The target was a prolyl-tRNA synthetase from Actinomycetes, or possibly one domain of it. Its binding site was a patch of loops, helices and strands, where exposed nonpolar side chains and backbone groups lay among charged residues.

Target sequence: MTDKRNDPERFAEGAAEDAAEPAHEARDEPTTPAIEAVRAAGIEHTVTRHGRVGSLAEAAAIRGIEPRDLIKTLVVRRTEDDHVFVLVPGDRTFSWAKVRALLGTNRISMPDAEAALAVTGYERGTITPFGSRTALPVIADSHLVGRRISIGGGAHGVGLTVAGDDVIRLFDATVADISDEETRPAP

Starting minibinder, 63 residues: MSEEELKKAEKDAQQNIKQTYDALKIAQKEKGPNSPESREANEKFLKAFEALQALGLKFKIEN

Modelled complex:
């Protein structure tokens, strides 16, 4: 019969830890194309890593930031071979109406995970403009201006902390008001 | 709106967006990006941005 108190040193080392690994700065851990791209760009950045999380709110909490500073990277298809990245703060939602108005077309959609992977080289939940397989135009929500943000780092549980203004400059992004306040609860 | 009124509005929006962006950068440098001063400056920038976009104008961050 195994007694949980057999090894108090085991309890001290890990008993209080959750299944998810806390956020930390990565220095010698596996790289991603996104990490290599931000390094090559020479902009100020921090790479953070944590275990998998079940929501954007959990990701923000484990990174020690507010949801508004955690940036979602969405892929939008205009035509069969014409995609754009849209960067949206975590406390807001992508606005179809505003993006259609910006792009001058009603015919936009979001590709499925397989199509997005083919275009970007990134799995769903890891997508980032940094190091994307295809250099896509970038639309940055106006809320990114002047903020220090966390954006995807090309792998689950990997974030890149950078200045929003640096992202906008680096990608020559179109800055636009393209999001709505997140409504909760929605039906 | 007359063409003269529209051009005036466009000039005013461009001037206002530049002024509010500059004020935002100053607040961030002097008080820190999460300070109450920076948050207030950010809100003013966002309002200026709404007006700029309503006129169909684009904002570019200076090099």
């Amino acid at each position: 019969m195994t007694d949980k108190r057999n090894d108090p040193e085991r309890f001290a080392e890990g008993a209080a830890e959750d299944a998810a690994e806390p956020a930390h700065e990565a220095r010698d851990e596996p790289t991603t194309p996104a990490i290599e791209a931000v390094r090559a760009a020479g902009i100020e950045h921090t790479v953070t890593r944590h275990g998998r999380v079940g929501s954007l709110a959990e990701a923000a909490a484990i990174r020690g930031i507010e949801p508004r500073d955690l940036i979602k990277t969405l892929v939008v298809r205009r035509t069969e071979d014409d995609h754009v990245f849209v960067l949206v703060p975590g406390d807001r939602t992508f606005s179809w109406a505003k993006v259609r108005a910006l792009l001058g077309t009603n015919r936009i959609s979001m590709p499925d995970a397989e199509a997005a992977l083919a275009v970007t080289g990134y799995e769903r939940g890891t997508i980032t403009p940094f190091g994307s397989r295809t250099a896509l135009p970038v639309i940055a929500d106006s809320h990114l201006v002047g903020r220090r943000i966390s954006i995807g780092g090309g792998a689950h549980g990997v974030g890149l902390t950078v200045a929003g203004d640096d992202v906008i400059r680096l990608f020559d992004a179109t800055v636009a008001d393209i999001s709505d306040e997140e409504t909760r609860p929605a039906p | 709106m007359s063409e003269e009124e529209l051009k005036k509005a466009e000039k005013d929006a461009q001037q206002n967006i530049k002024q509010t962006y500059d004020a935002l950068k100053i607040a961030q440098k002097e008080k820190g990006p999460n300070s109450p001063e920076s948050r207030e400056a950010n809100e003013k920038f966002l309002k200026a941005f709404e007006a700029l976009q309503a006129l169909g104008l684009k904002f570019k961050i200076e090099n």

All structures and binding changes here were computed rather than measured, and reflect how a predictive model judged each interface. Each variant carried one substitution in the parent sequence, meaning the best design up to that point.

## Variant 1: Gln53Lys

Gln53, in the binder's second helix, hydrogen-bonded to the backbone of target Asp177. With Gln53Lys in place, the binder was predicted to fall far short of the parent sequence. The model could not place it reliably on the target. Lysine might seem a natural partner for an aspartate, but the original bond was to the backbone, which probably suited glutamine's amide better.

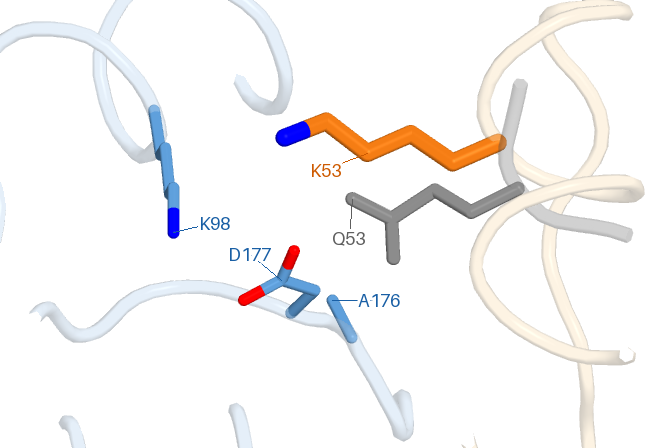
Gln53Lys near target Lys98, Ala176 and Asp177, with the old side chain in gray, the new one in orange and target residues in blue. Here and below, any dashes link polar atoms that lie close in one sampled model; the text follows the consensus of the predictions, so the two can differ.

## Variant 2: Asn34Asp

Asn34 sat in the loop between the binder's helices and made no lasting contact with the target. Predicted binding went up with Asn34Asp, which was carried forward. The aspartate had no consistent partner either, so direct contacts did not explain the gain. Longer-range attraction to the site's arginines was one possibility.

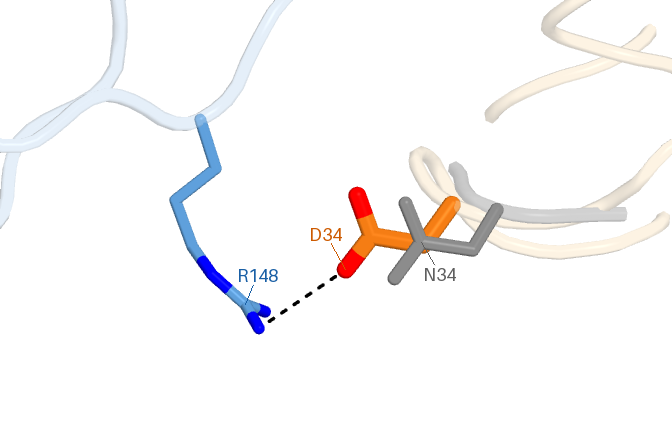
Asn34Asp, shown with target Arg148.

## Variant 3: Glu62Arg

Glu62, in the binder's C-terminal tail, only grazed target Arg169. Taken on its own, Glu62Arg appeared neutral for predicted binding and was not kept. The new arginine hydrogen-bonded to target Arg169 through its own backbone, which may be why reversing the side chain's charge mattered little.

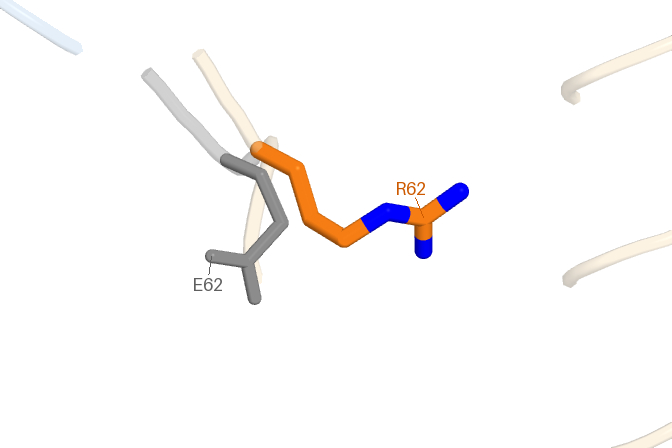
Glu62Arg, with no target residue near enough to draw.

## Variant 4: Glu50Lys

Glu50, in the binder's second helix, held its negative charge close to that of target Asp177. The computed effect of Glu50Lys on binding was favorable, and it joined the parent sequence. Lys50 made only glancing contact with the aspartate, so the benefit probably came from relieving repulsion rather than forming a salt bridge.

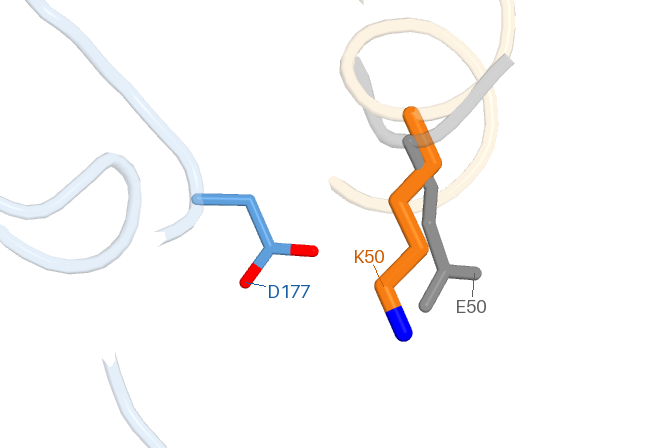
Glu50Lys beside target Asp177.

## Variant 5: Phe49Thr

Phe49, in the binder's second helix, rested against target Ser142, Val175, Ala176 and Asp177. With Phe49Thr in place, the binder roughly matched the parent sequence in predicted binding, and phenylalanine stayed. The smaller threonine reached only Ser142 and Ala176.

Elsewhere, binder Lys25 formed a salt bridge with target Asp165, and binder Lys58 met target Thr174. Binder Phe59 left target Val145 but gained a backbone-to-backbone hydrogen bond with Val175. These adjustments may have offset the missing ring.

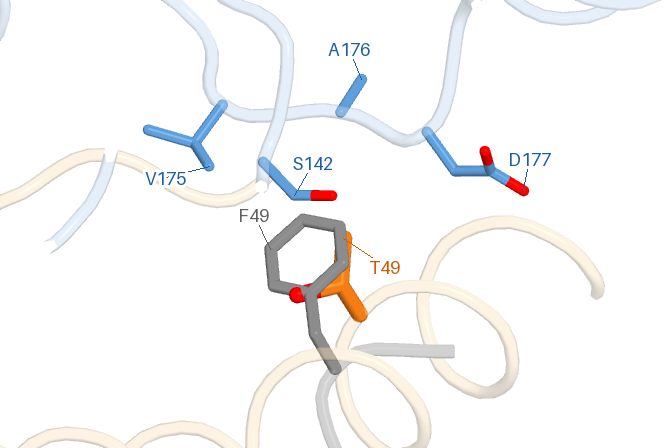
Phe49Thr with target Ser142, Val175, Ala176 and Asp177.

## Variant 6: Phe49Tyr

Phe49Tyr added a hydroxyl to the binder ring that lay on target Ser142, Val175, Ala176 and Asp177. Predicted binding dropped sharply, and the substitution was discarded. Tyr49 touched only Val175, hydrogen-bonding to its backbone, and the binder shifted on the target.

Binder Phe45 and Leu46 lost their contacts with target Val145 and His143, respectively, while the gains included a salt bridge from binder Asp34 to target Arg68. Accommodating the hydroxyl probably disturbed the seating of the helix.

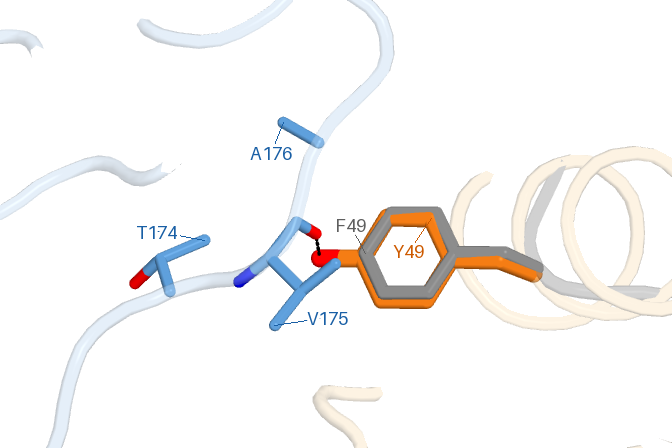
Phe49Tyr near target Thr174, Val175 and Ala176, with the old binder superimposed on the new pose.

## Variant 7: Leu46Lys

Leu46, in the binder's second helix, nestled against target Ser142 and His143. By itself, Leu46Lys appeared to disfavor binding strongly in the model, so leucine was retained. No dependable bound arrangement emerged. A likely cause was the exchange of a branched, nonpolar side chain for a flexible one whose charge is costly to bury.

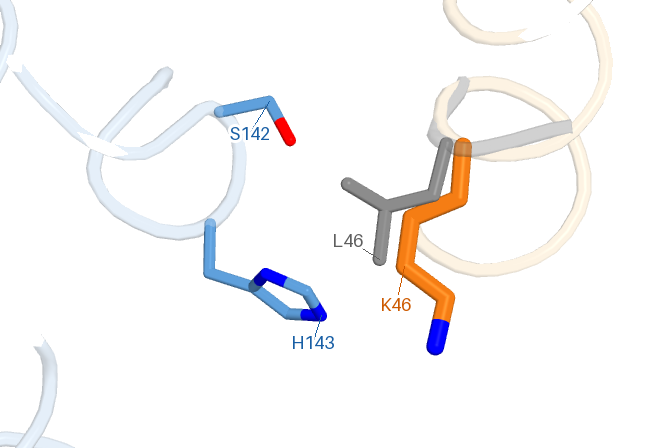
Leu46Lys near target Ser142 and His143, with the variant superimposed on the earlier design's pose.

## Variant 8: Leu46Pro

Leu46Pro replaced the same binder leucine next to target Ser142 and His143. Its predicted effect on binding was highly unfavorable, and it was dropped. Pro46 touched only His143, and binder Phe59 came away from target Val175, although binder Leu24 and Asn42 gained contacts with target Gly146 and Arg147, respectively. Proline is short and lacks the backbone NH that a helix uses, so it probably compromised both packing and helix shape.

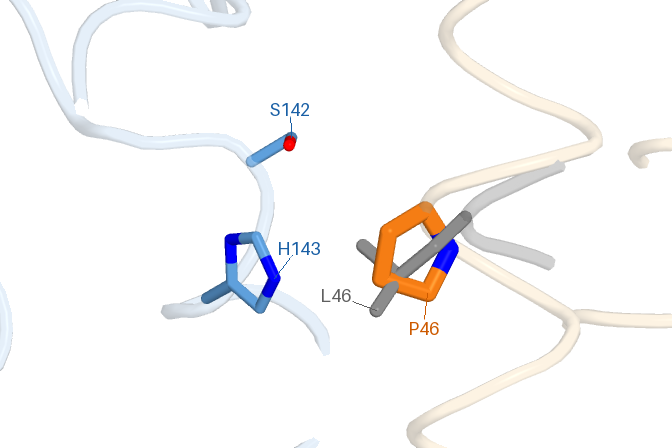
Leu46Pro beside target Ser142 and His143.

## Variant 9: Asn42Gln

Asn42, in the binder's second helix, just brushed target Arg68 and Arg147. With Asn42Gln in place, the binder was predicted to outperform the parent sequence, and it became the new parent.

Gln42 hydrogen-bonded to both arginines and to the backbone of target His143 and Val145, and also leaned on Arg147. Binder Leu24 settled against target Val145 and Gly146, and binder Pro33 against target Arg148. The extra methylene apparently brought the amide within reach of these polar partners.

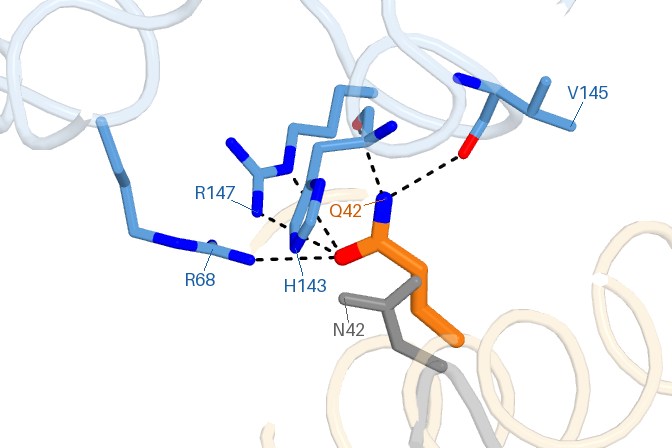
Asn42Gln among target Arg68, His143, Val145 and Arg147.

## Variant 10: Leu46Lys

Leu46Lys was tried in the parent sequence that now carried Gln42, where binder Leu46 still lay against target Ser142 and His143. Predicted binding fell steeply, and leucine stayed. This time the complex could be modelled, with Lys46 touching only His143. The contacts recently gained by binder Leu24 and Pro33 disappeared, suggesting that leucine helped seat distant parts of the binder too.

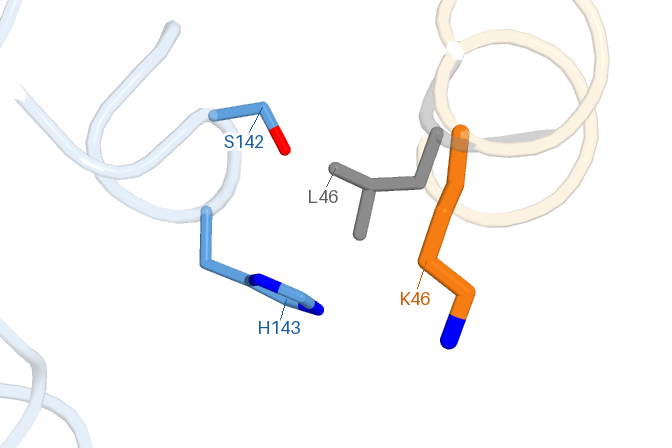
Leu46Lys with target Ser142 and His143.

## Variant 11: Glu62Lys

In this parent sequence, the backbone of binder Glu62 hydrogen-bonded to target Arg169. Taken alone, Glu62Lys appeared to leave computed binding about the same and was not adopted. Lys62 kept the backbone bond. As with arginine earlier, the side chain at this tail position seemed to contribute little.

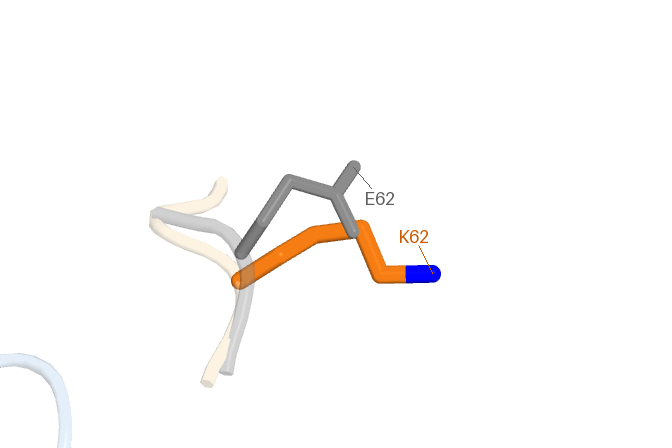
Glu62Lys, with no target residue in drawing range.

## Variant 12: Glu3Lys

Glu3, near the start of the binder's first helix, had no regular contact with the target. The predicted effect of Glu3Lys on binding was essentially null, and the parent sequence stood. Lys3 likewise found no partner, probably because it lay outside the interface. The backbone bond from binder Glu62 to target Arg169 vanished at no evident cost.

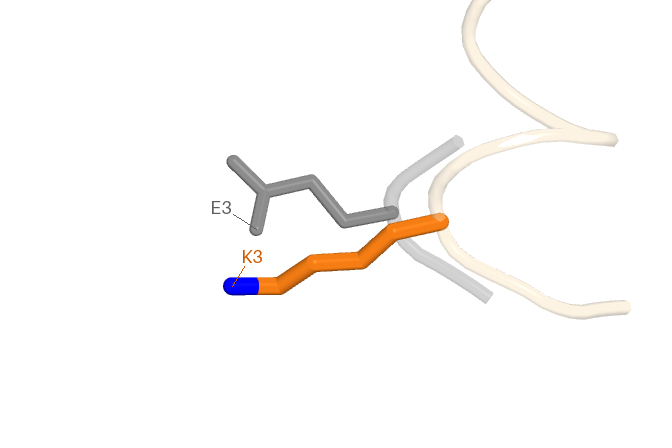
Glu3Lys, with no target residue close enough to show.

## Variant 13: Gln42Tyr

Binder Gln42 hydrogen-bonded to target Arg68 and Arg147 and to the backbone of His143 and Val145. With Gln42Tyr in place, the binder underperformed the parent sequence in the prediction, so glutamine remained.

Tyr42 kept the bonds to the target backbone and pressed against His143 and Arg147, but no longer hydrogen-bonded to either arginine. Binder Leu24 lost its packing with target Val145 and Gly146, as did binder Gln28 with Gly146. The bulky ring may have kept the first helix from settling onto this target loop.

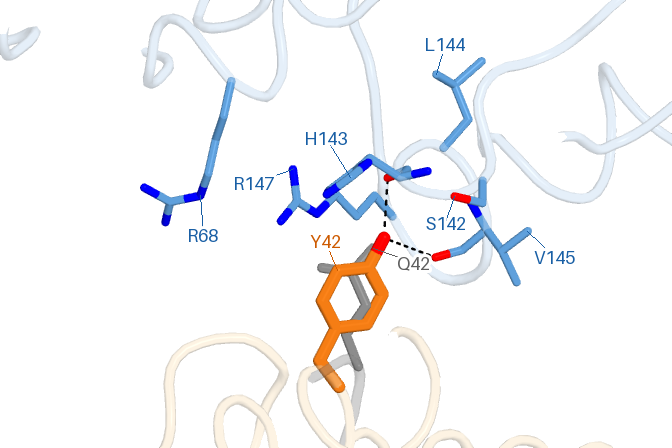
Gln42Tyr with target Arg68, Ser142, His143, Leu144, Val145 and Arg147.

## Variant 14: Gln28Asn

Gln28, in the binder's first helix, lay against target Gly146 and hydrogen-bonded to its backbone. Predicted binding rose with Gln28Asn, which was carried forward. Asn28 preserved the hydrogen bond without the packing, so no added contact accounted for the gain. A shorter side chain may have made the same bond with less crowding or less loss of flexibility.

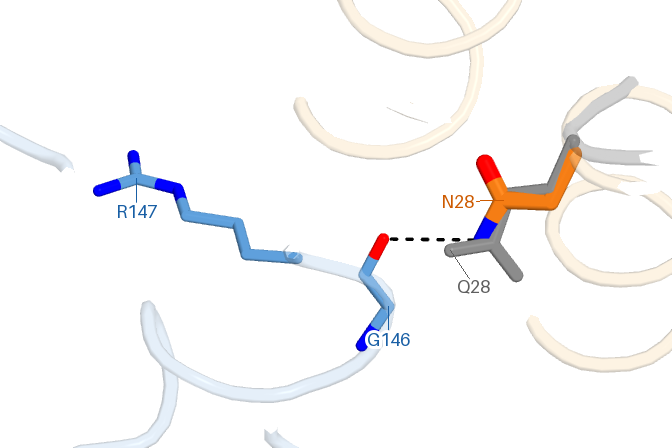
Gln28Asn near target Gly146 and Arg147.

## Variant 15: Phe49Tyr

Phe49Tyr was tested in the updated parent sequence, where binder Phe49 still covered target Ser142, Val175, Ala176 and Asp177. On its own, it appeared to disfavor modelled binding, though less severely than before, and was set aside. Tyr49 kept all these contacts and added a hydrogen bond to the Val175 backbone.

However, binder Arg39 lost its salt bridge with target Glu66, and binder Gln42 its bonds to target Arg68 and Arg147. Arg147 instead engaged binder Pro33 and Asp34 and came near the like-charged Arg39. The hydroxyl may again have strained the fit, though the local contacts did not show how.

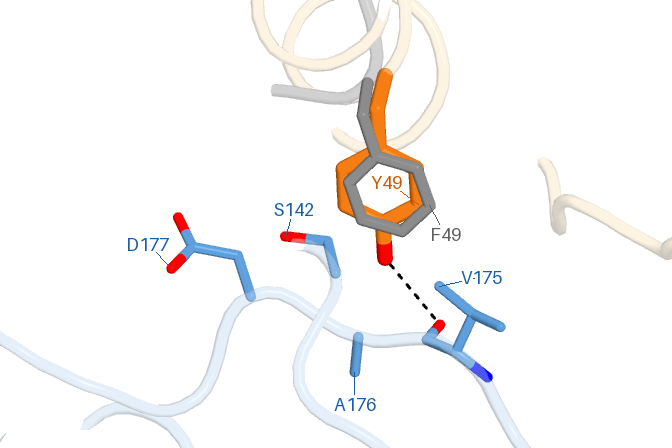
Phe49Tyr against target Ser142, Val175, Ala176 and Asp177.

## Variant 16: Phe49Val

Phe49Val put a small branched side chain in place of the binder ring spanning target Ser142, Val175, Ala176 and Asp177. Its computed effect on binding was negligible, and it was not kept. Like threonine, valine reached only Ser142 and Ala176.

Binder Asp34 gained salt bridges with target Arg68 and Arg147, while binder Tyr21, Leu24 and Pro33 lost some packing. Position 49 seemed to tolerate shrinking better than growing.

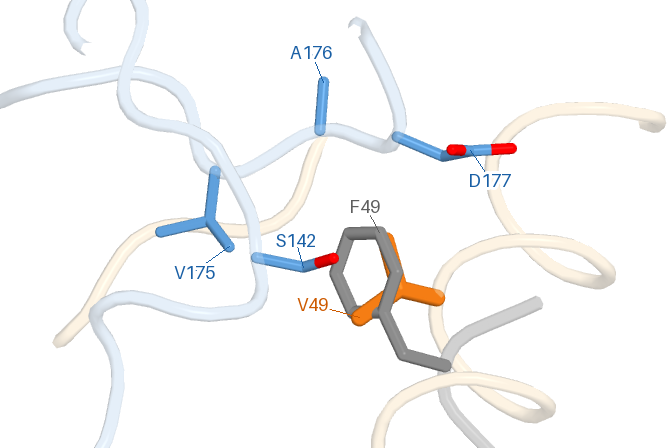
Phe49Val with target Ser142, Val175, Ala176 and Asp177.

## Variant 17: Asn63Asp

Asn63, the binder's C-terminal residue, made faint contact with target Arg169. With Asn63Asp in place, predicted binding was about level with the parent sequence, which was retained. Asp63 formed a salt bridge with Arg169, but an exposed ion pair at a chain end may be worth little.

The rearrangement around target Glu66, Arg68 and Arg147 seen in variant 15 also recurred. It may have cancelled a gain, or those contacts may simply have been interchangeable.

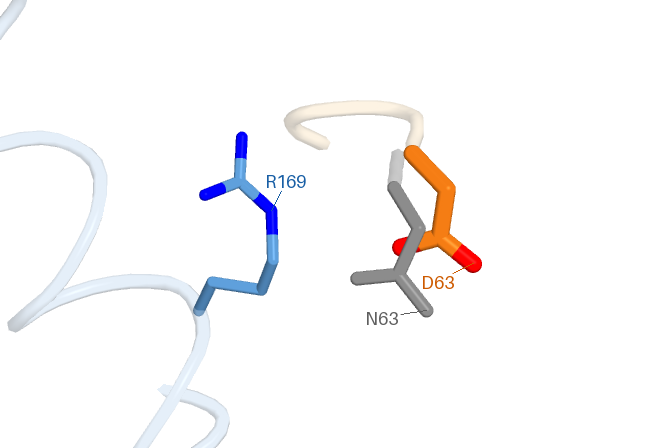
Asn63Asp beside target Arg169.

## The final design

The best design combined Asn34Asp, Glu50Lys, Asn42Gln and Gln28Asn. It was predicted to bind far better than the starting minibinder, and its interface was modelled with confidence.

Final sequence: MSEEELKKAEKDAQQNIKQTYDALKIANKEKGPDSPESREAQEKFLKAFKALQALGLKFKIEN

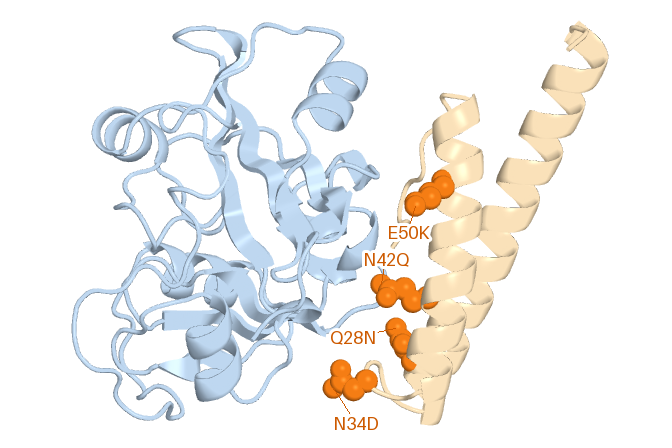
The whole final complex, with the target in pale blue, the binder in pale orange and the side chains that differ from the start as orange spheres.

## What the predictions favored

The predictions favored binder amides of the right length to hydrogen-bond with the target's backbone: Asn28 to Gly146, Gln42 to His143 and Val145, and Gln53 to Asp177. They also favored nonpolar Leu46 against target Ser142 and His143. Binder position 49 was more permissive, accepting phenylalanine, valine or threonine.

Binder Tyr21, Leu24, Phe45 and Phe59 surrounded target Val145, binder Ile61 lay on target Asp165 and Ile168, and binder Arg39 paired with target Glu66. None of these was substituted, so their preferences remained untested.

The model preferred lysine over glutamate at binder position 50, near target Asp177, and aspartate over asparagine at binder position 34, whereas charge changes near the chain ends made little difference. The binder residues to avoid, on these predictions, were lysine or proline at 46, lysine at 53, and tyrosine at 42 or 49.